Nanobody substitutions against an HPt domain

A phenylalanine on a helix near the N-terminus gave this site its character, offering a greasy ring in a neighbourhood rich in acidic side chains. It belonged to our target, an HPt domain-containing protein from Candidatus Marinimicrobia, and the binder was a nanobody.

Target sequence: MTEDYLNDPEFIIIRREYLDDLRAKAPENLASAQAGNFEPVRTFGHNLKGNGTSFGFQRISELGADIEKAAIEGAQDILLDRLPKLIEFLGEVTL

Starting nanobody: EVQLVESGGGLVQAGGSLRLSCVASGITISGYPLAWYRQPPGNERDWVATIIPGFTVYADSVKGRFTVSRDNAKNTLYLQMNSLEPEDTATYYCWDYKNQIWGQGTLVTVSS

Folding the sequences together gives this model.
Amino acid sequence: MTEDYLNDPEFIIIRREYLDDLRAKAPENLASAQAGNFEPVRTFGHNLKGNGTSFGFQRISELGADIEKAAIEGAQDILLDRLPKLIEFLGEVTL
Amino acid sequence: EVQLVESGGGLVQAGGSLRLSCVASGITISGYPLAWYRQPPGNERDWVATIIPGFTVYADSVKGRFTVSRDNAKNTLYLQMNSLEPEDTATYYCWDYKNQIWGQGTLVTVSS
Repeated sequence: MTEDYLNDPEFIIIRREYLDDLRAKAPENLASAQAGNFEPVRTFGHNLKGNGTSFGFQRISELGADIEKAAIEGAQDILLDRLPKLIEFLGEVTL
Repeated sequence: EVQLVESGGGLVQAGGSLRLSCVASGITISGYPLAWYRQPPGNERDWVATIIPGFTVYADSVKGRFTVSRDNAKNTLYLQMNSLEPEDTATYYCWDYKNQIWGQGTLVTVSS
């Protein structure tokens, strides 16, 4: 019952828009992490963590949590691991 | 012309409640996918909830506290916000997915 909405034709369109927005933002956030600018990356991770599962992508929420935590802690090495994994996942998923 | 006009924002103490309105013109909201977003001070817009005919989906941070409803006779979308926290402080926006139109926003400030 709670998962029925994920396959609604109108919500599938909205889910595609969500993915397309992330595809545009994830490389920008990787560049920010490479430059040592972690504050926008923290916000990006926070939003991924809070939204991913609701749009049907638990993996996005999991990566978002890792990204937010790493950005708070200044763990650049973790960010440079996780953001490419997010980009890879976004390239593999299709609706 | 499609317009969305938010209202009902204001100052409220933590634990309080507030109901926001989004009045639509140029569309009939009963058949439209609409959303609430919010933008905390100094941060990017963050998704709050989406309403589609037949169901509503909420962000994890607001589940159980916020409720979206429609009044088709008034062509108005509502956001009932209960158990407000300082972290809910933001400008709240209504979003029309089909026309890609934002409202002008209404400011909610939750004081501790």

Every structure and binding verdict here was a prediction, with no affinity measurement behind it. Residues were numbered sequentially along each chain, without an antibody numbering scheme, and all substitutions were in the binder.

That phenylalanine was the target's F11. In the starting model, the binder's CDR2 gathered around it: I52 lay against F11 and I14, F55 against Y5, D8 and F11, and V57 against Y5, F11 and S54. From CDR3, Y97 reached the target's I14.

Farther along, the binder's framework W47 rested on the target's N51, S54 and F55 (both chains had a phenylalanine at 55), and framework D46 met the target's N47. Hydrogen bonds joined binder N43 to target T43, binder Y58 to target S54 through backbone, and the backbones of binder D60 and target G50. This design served as the current lead at the outset.

Trial 1. With F55M in CDR2, the predicted association with the target seemed to deteriorate. The binder's phenylalanine had lain against the target's Y5, D8 and F11, whereas the methionine variant could not be placed reliably. Methionine is hydrophobic but flexible, so it probably made a poor substitute for a flat ring among aromatic neighbours.

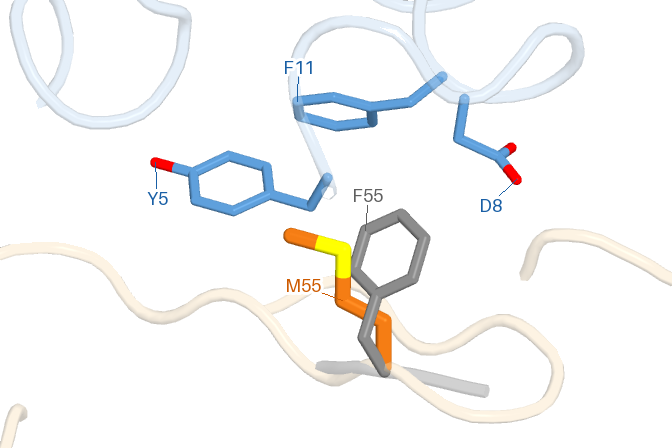
F55M overlaid on the earlier pose near target Y5, D8 and F11, with the old side chain gray, the new one orange and target residues blue. Dashes in these pictures mark polar contacts in a single prediction; the text follows the consensus of the predictions, so the two can differ.

Trial 2. When T50I was introduced in CDR2, the computed verdict for binding was impairment. Threonine had only grazed the target's F11 and I14, and isoleucine left the binding arrangement uncertain. More hydrocarbon might have been expected to suit those neighbours, and the contacts did not explain why it fared worse.

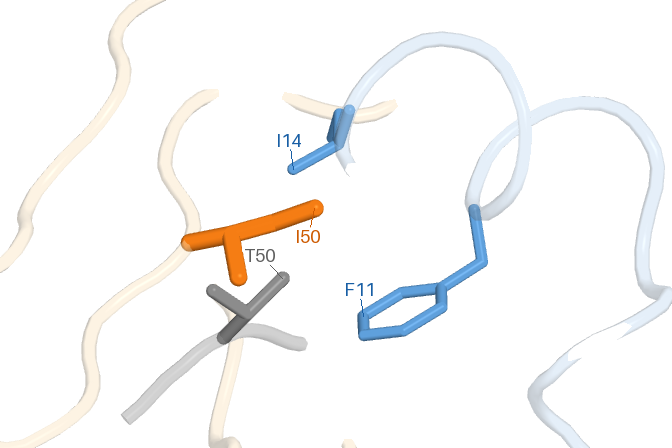
T50I beside the target's F11 and I14.

Trial 3. Following I52Y and F55R together in CDR2, the modelled complex showed impaired binding. Both original side chains had leaned on the target's F11, and the variant had no dependable pose. Tyrosine may have crowded the space near I14, or arginine may have covered the target's rings poorly, but the two effects could not be separated.

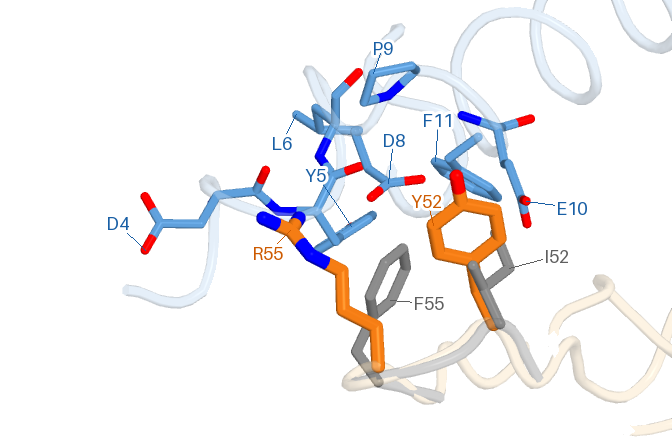
I52Y and F55R overlaid on the earlier pose, near target residues including Y5, D8, E10 and F11.

Trial 4. The bottom line on I52V in CDR2 was that predicted binding was about the same. The pose, however, changed: isoleucine had sat against the target's F11 and I14, while valine met the target's N51 and F55. The tie therefore did not show that the shorter side chain could do the same job. The current lead kept I52.

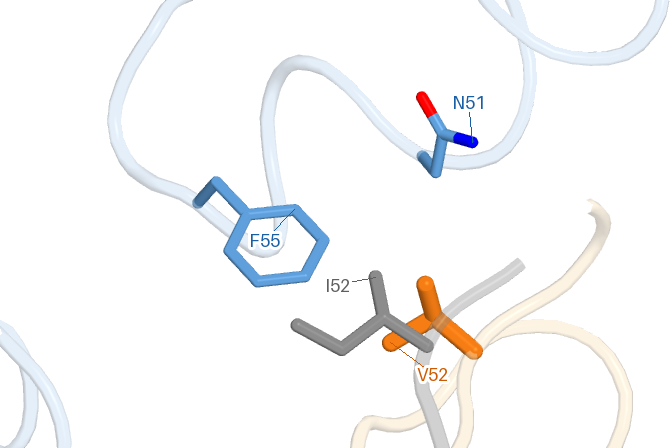
I52V with the target's N51 and F55, the old binder overlaid on the new pose.

Trial 5. Carrying P33H in CDR1, the binder was impaired in predicted binding relative to the current lead. Proline had brushed the target's E10 and I14, and with histidine no trustworthy arrangement emerged. Histidine can hydrogen-bond to glutamate, but its ring may have been too bulky here.

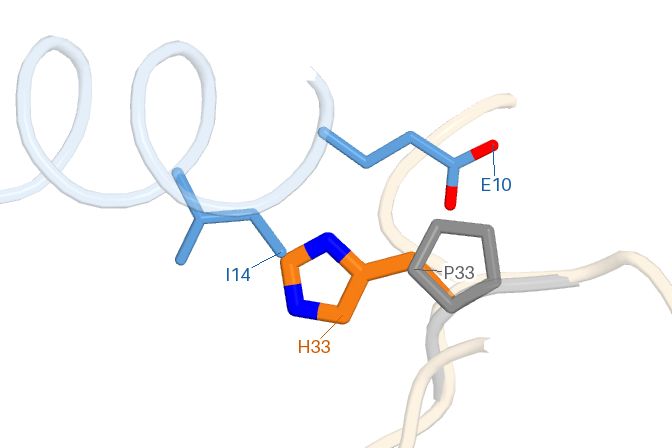
P33H overlaid on the earlier pose near the target's E10 and I14.

Trial 6. Against the target, the P33Y variant was predicted to perform worse than the current lead. Proline's light contact with the target's E10 and I14 again gave way to an unresolved complex. Taken with histidine, tyrosine suggested that this CDR1 position had little room for an aromatic ring.

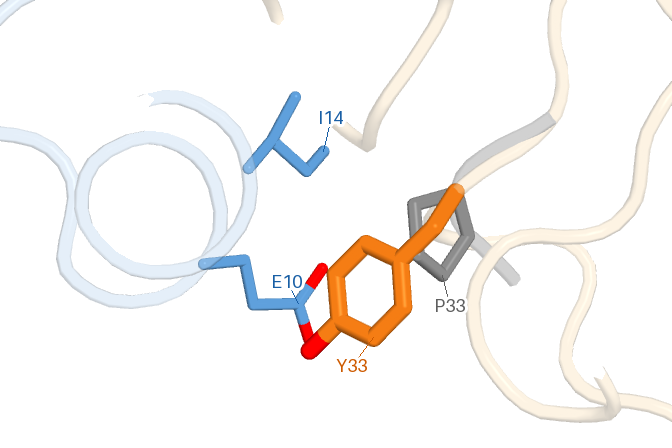
P33Y overlaid on the earlier pose, with target E10 and I14.

Trial 7. With T50R, the modelled association seemed to weaken. Threonine had sat at the edge of the target's F11 and I14, and the arginine variant could not be positioned with confidence. A long, charged side chain was plausibly a poor match for such nonpolar surroundings.

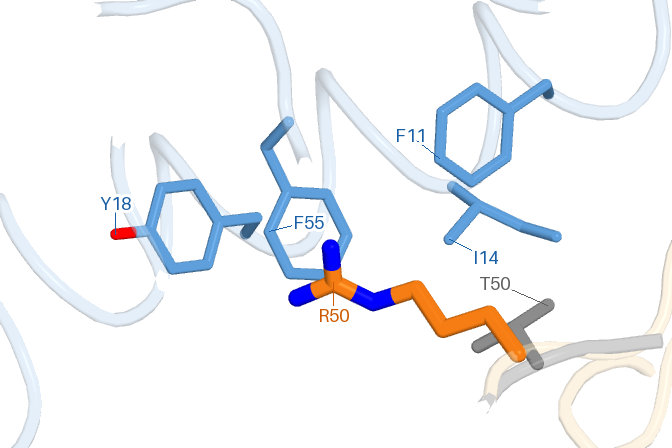
T50R overlaid on the earlier pose among the target's F11, I14, Y18 and F55.

Trial 8. Once T50S was introduced, the predicted verdict was poorer binding. Serine kept the hydroxyl and dropped only a methyl group, yet threonine's faint contact with the target's F11 and I14 gave way to an uncertain pose. Since larger and smaller replacements both fell behind, threonine's exact shape may have mattered, perhaps by supporting CDR2.

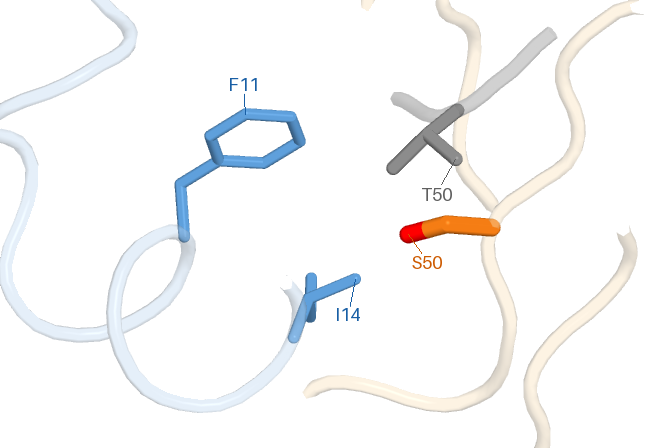
T50S next to target F11 and I14.

Trial 9. Following F55V, the complex showed impaired binding in the prediction. No reliable placement was found for the variant. Valine is short and branched, and probably could not span the target's Y5, D8 and F11 as the ring had. As with methionine, being hydrophobic did not appear to be enough.

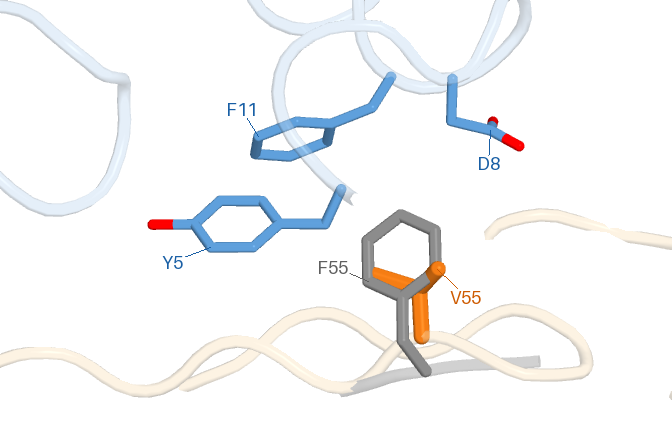
F55V overlaid on the earlier pose beside the target's Y5, D8 and F11.

Trial 10. For Y97R in CDR3, the bottom line was poorer predicted binding. Tyrosine had rested on the target's I14, while arginine left the pose in doubt. The target's E10 and E17 were nearby, but any attraction to them apparently did not repay the loss of a broad ring against isoleucine.

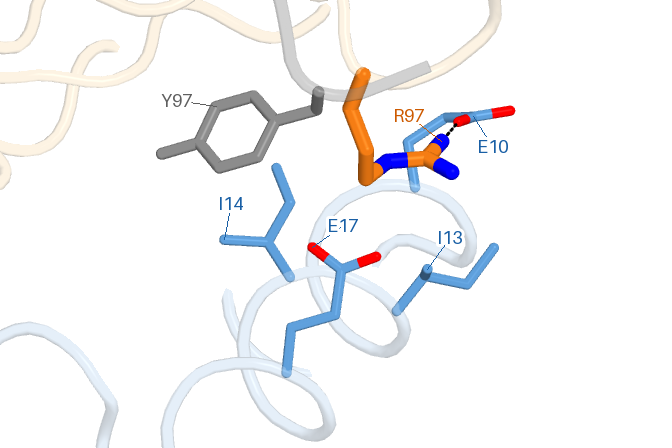
Y97R with the target's E10, I13, I14 and E17.

Trial 11. Carrying G31D in CDR1 and F55L in CDR2, the binder was computed to bind less well than the current lead. Glycine had just reached the target's E10, phenylalanine had covered Y5, D8 and F11, and the variant lacked a convincing pose. Aspartate may have repelled E10, and leucine removed the ring, but neither was tried alone.

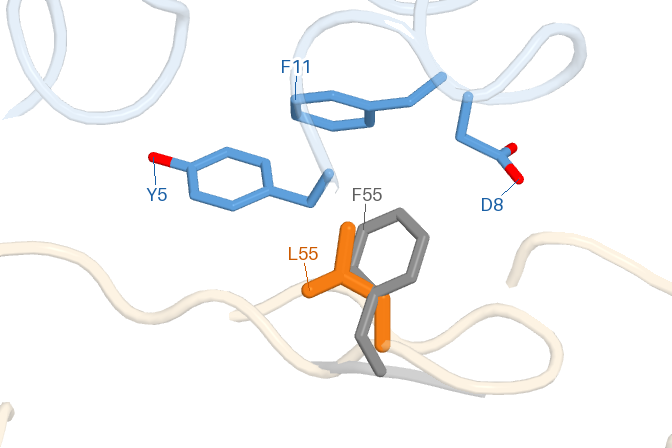
F55L overlaid on the earlier pose near target Y5, D8 and F11.

Trial 12. The variant with Y32R in CDR1 and P53K in CDR2 was predicted to perform far better than the current lead. Position 32 made no lasting contact with the target before or after, and lysine gave up proline's slight touch on the target's E10. Meanwhile, the binder's P33 settled more fully against E10.

The added positive charge may have attracted the acidic stretch around the target's D8 and E10 from a distance, or the loops may have shifted favorably. Neither substitution could be credited alone, and both were carried forward in the current lead.

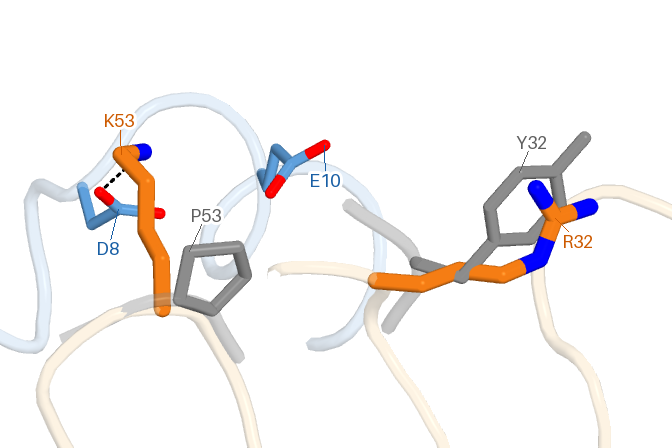
Y32R and P53K with the target's D8 and E10.

Trial 13. With F55Y, the predicted association seemed to deteriorate sharply. Phenylalanine had contacted the target's Y5, D8 and F11, but tyrosine retained only Y5. The added hydroxyl may have been hard to accommodate, displacing the ring from F11. Even this close aromatic relative was no stand-in for phenylalanine.

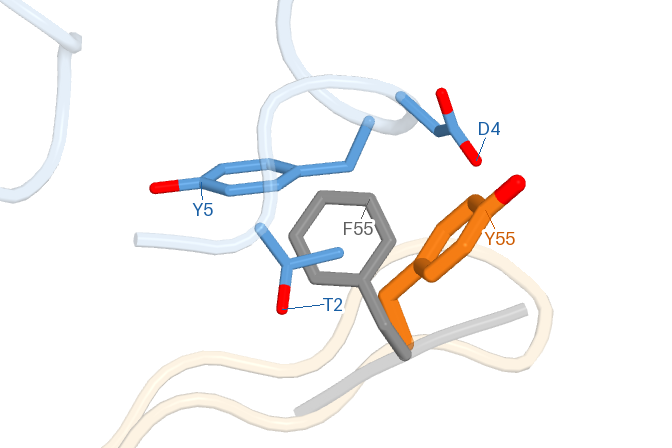
F55Y near the target's T2, D4 and Y5, the old binder overlaid on the new pose.

Trial 14. When P33S was introduced in CDR1, the computed verdict for binding was improvement. Serine stayed against the target's E10, as proline had, and added a hydrogen bond to it. Elsewhere, the binder's D46 gained a hydrogen bond to the target's N51. A small hydrogen-bond donor seemed to suit the glutamate where the bulkier histidine and tyrosine had not. S33 joined the current lead.

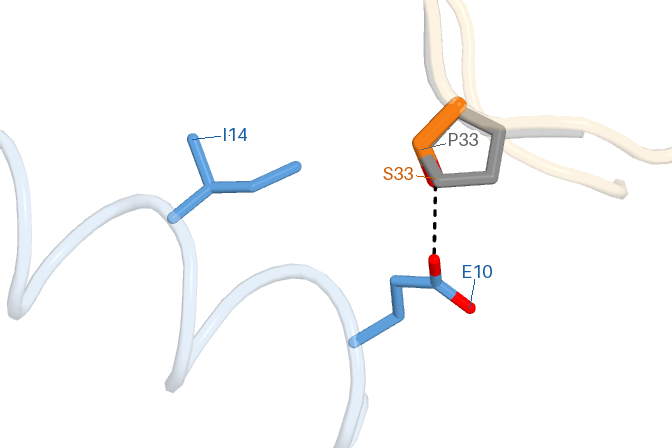
P33S beside the target's E10 and I14.

Trial 15. Following Y97L, the modelled complex showed greatly impaired binding. Tyrosine's contact with the target's I14 gave way to a complex that could not be placed reliably. Leucine would ordinarily suit an isoleucine partner, so this result, together with arginine, suggested that the shape and reach of tyrosine mattered.

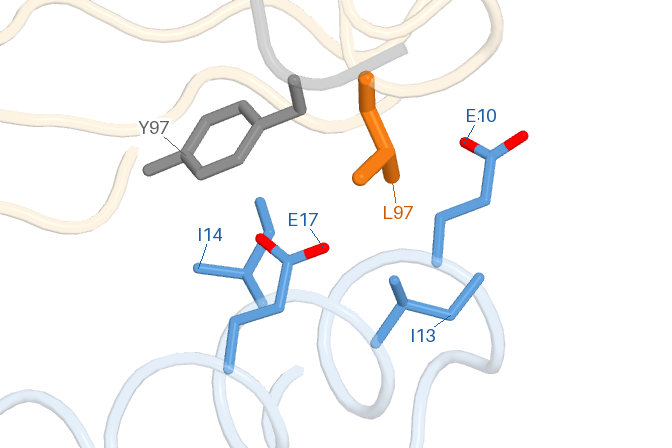
Y97L among target E10, I13, I14 and E17.

Trial 16. The bottom line on S33V was much poorer predicted binding. Serine had nestled against the target's E10 and hydrogen-bonded to it, while the valine variant had no dependable pose. Valine's side chain cannot donate that bond, and its branching may also have crowded a spot that seemed to tolerate little bulk.

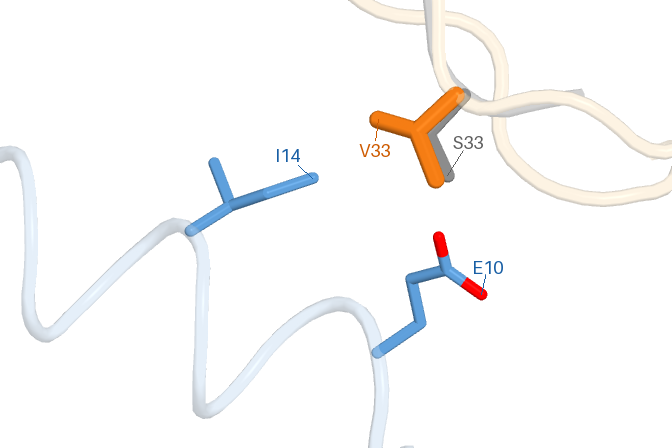
S33V overlaid on the earlier pose next to the target's E10 and I14.

Trial 17. Carrying A59N in CDR2, the binder was improved in predicted binding over the current lead. Alanine had skimmed the target's G50, N51 and S54, whereas asparagine lay firmly against G50. Glycine leaves a helix backbone exposed, and the longer side chain plausibly filled that space. The gain came despite the loss of the hydrogen bond between binder D46 and target N51, and N59 was kept.

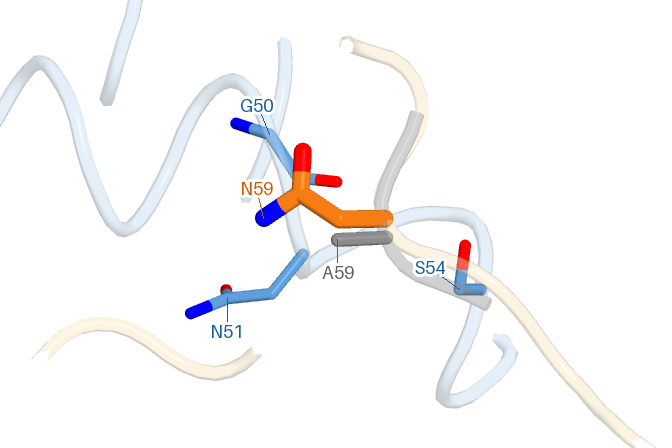
A59N with the target's G50, N51 and S54.

That made the best design overall the one carrying Y32R, P33S, P53K and A59N. Its interface was modelled with confidence, and it was predicted to bind far better than the starting nanobody.

Final nanobody: EVQLVESGGGLVQAGGSLRLSCVASGITISGRSLAWYRQPPGNERDWVATIIKGFTVYNDSVKGRFTVSRDNAKNTLYLQMNSLEPEDTATYYCWDYKNQIWGQGTLVTVSS

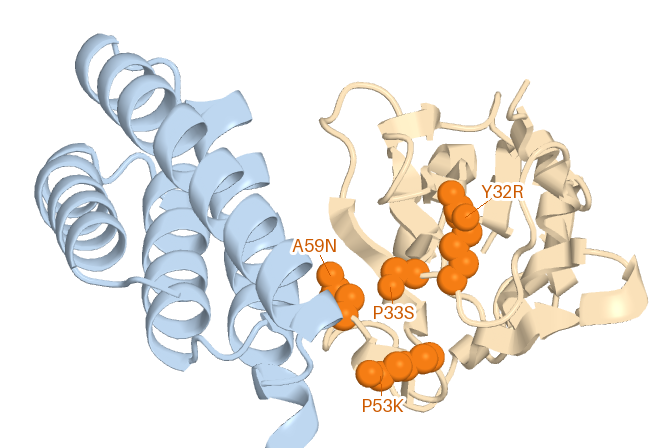
The whole final complex, with the target pale blue, the binder pale orange and side chains that differ from the start as orange spheres.

So what did this target want from a binder? Around its Y5, F11 and I14, the predictions favored shape-matched hydrophobic contact from the binder's F55, I52, V57 and Y97. Phenylalanine at 55 and tyrosine at 97 outperformed every replacement tried, as did threonine at 50 despite its slight contact. Isoleucine at 52 was compatible with this pose, while valine came with a different one.

Near the target's D8 and E10, the predictions favored a small hydrogen-bond donor, serine, at binder position 33, along with the pair R32 and K53, which lay outside steady contact. Over the target's G50, they favored asparagine at binder position 59. The binder's N43, D46, W47, Y58 and D60 carried the rest of the interface across the target's T43 to F55, though they were never varied.

The predictions argued against aromatic rings or valine at binder position 33, against arginine at 50 or 97 beside the target's I14, and against assuming that one hydrophobic side chain could replace another. They favored leaving the contacts around the target's F11 and I14 intact and adding polar or charged side chains at their edges.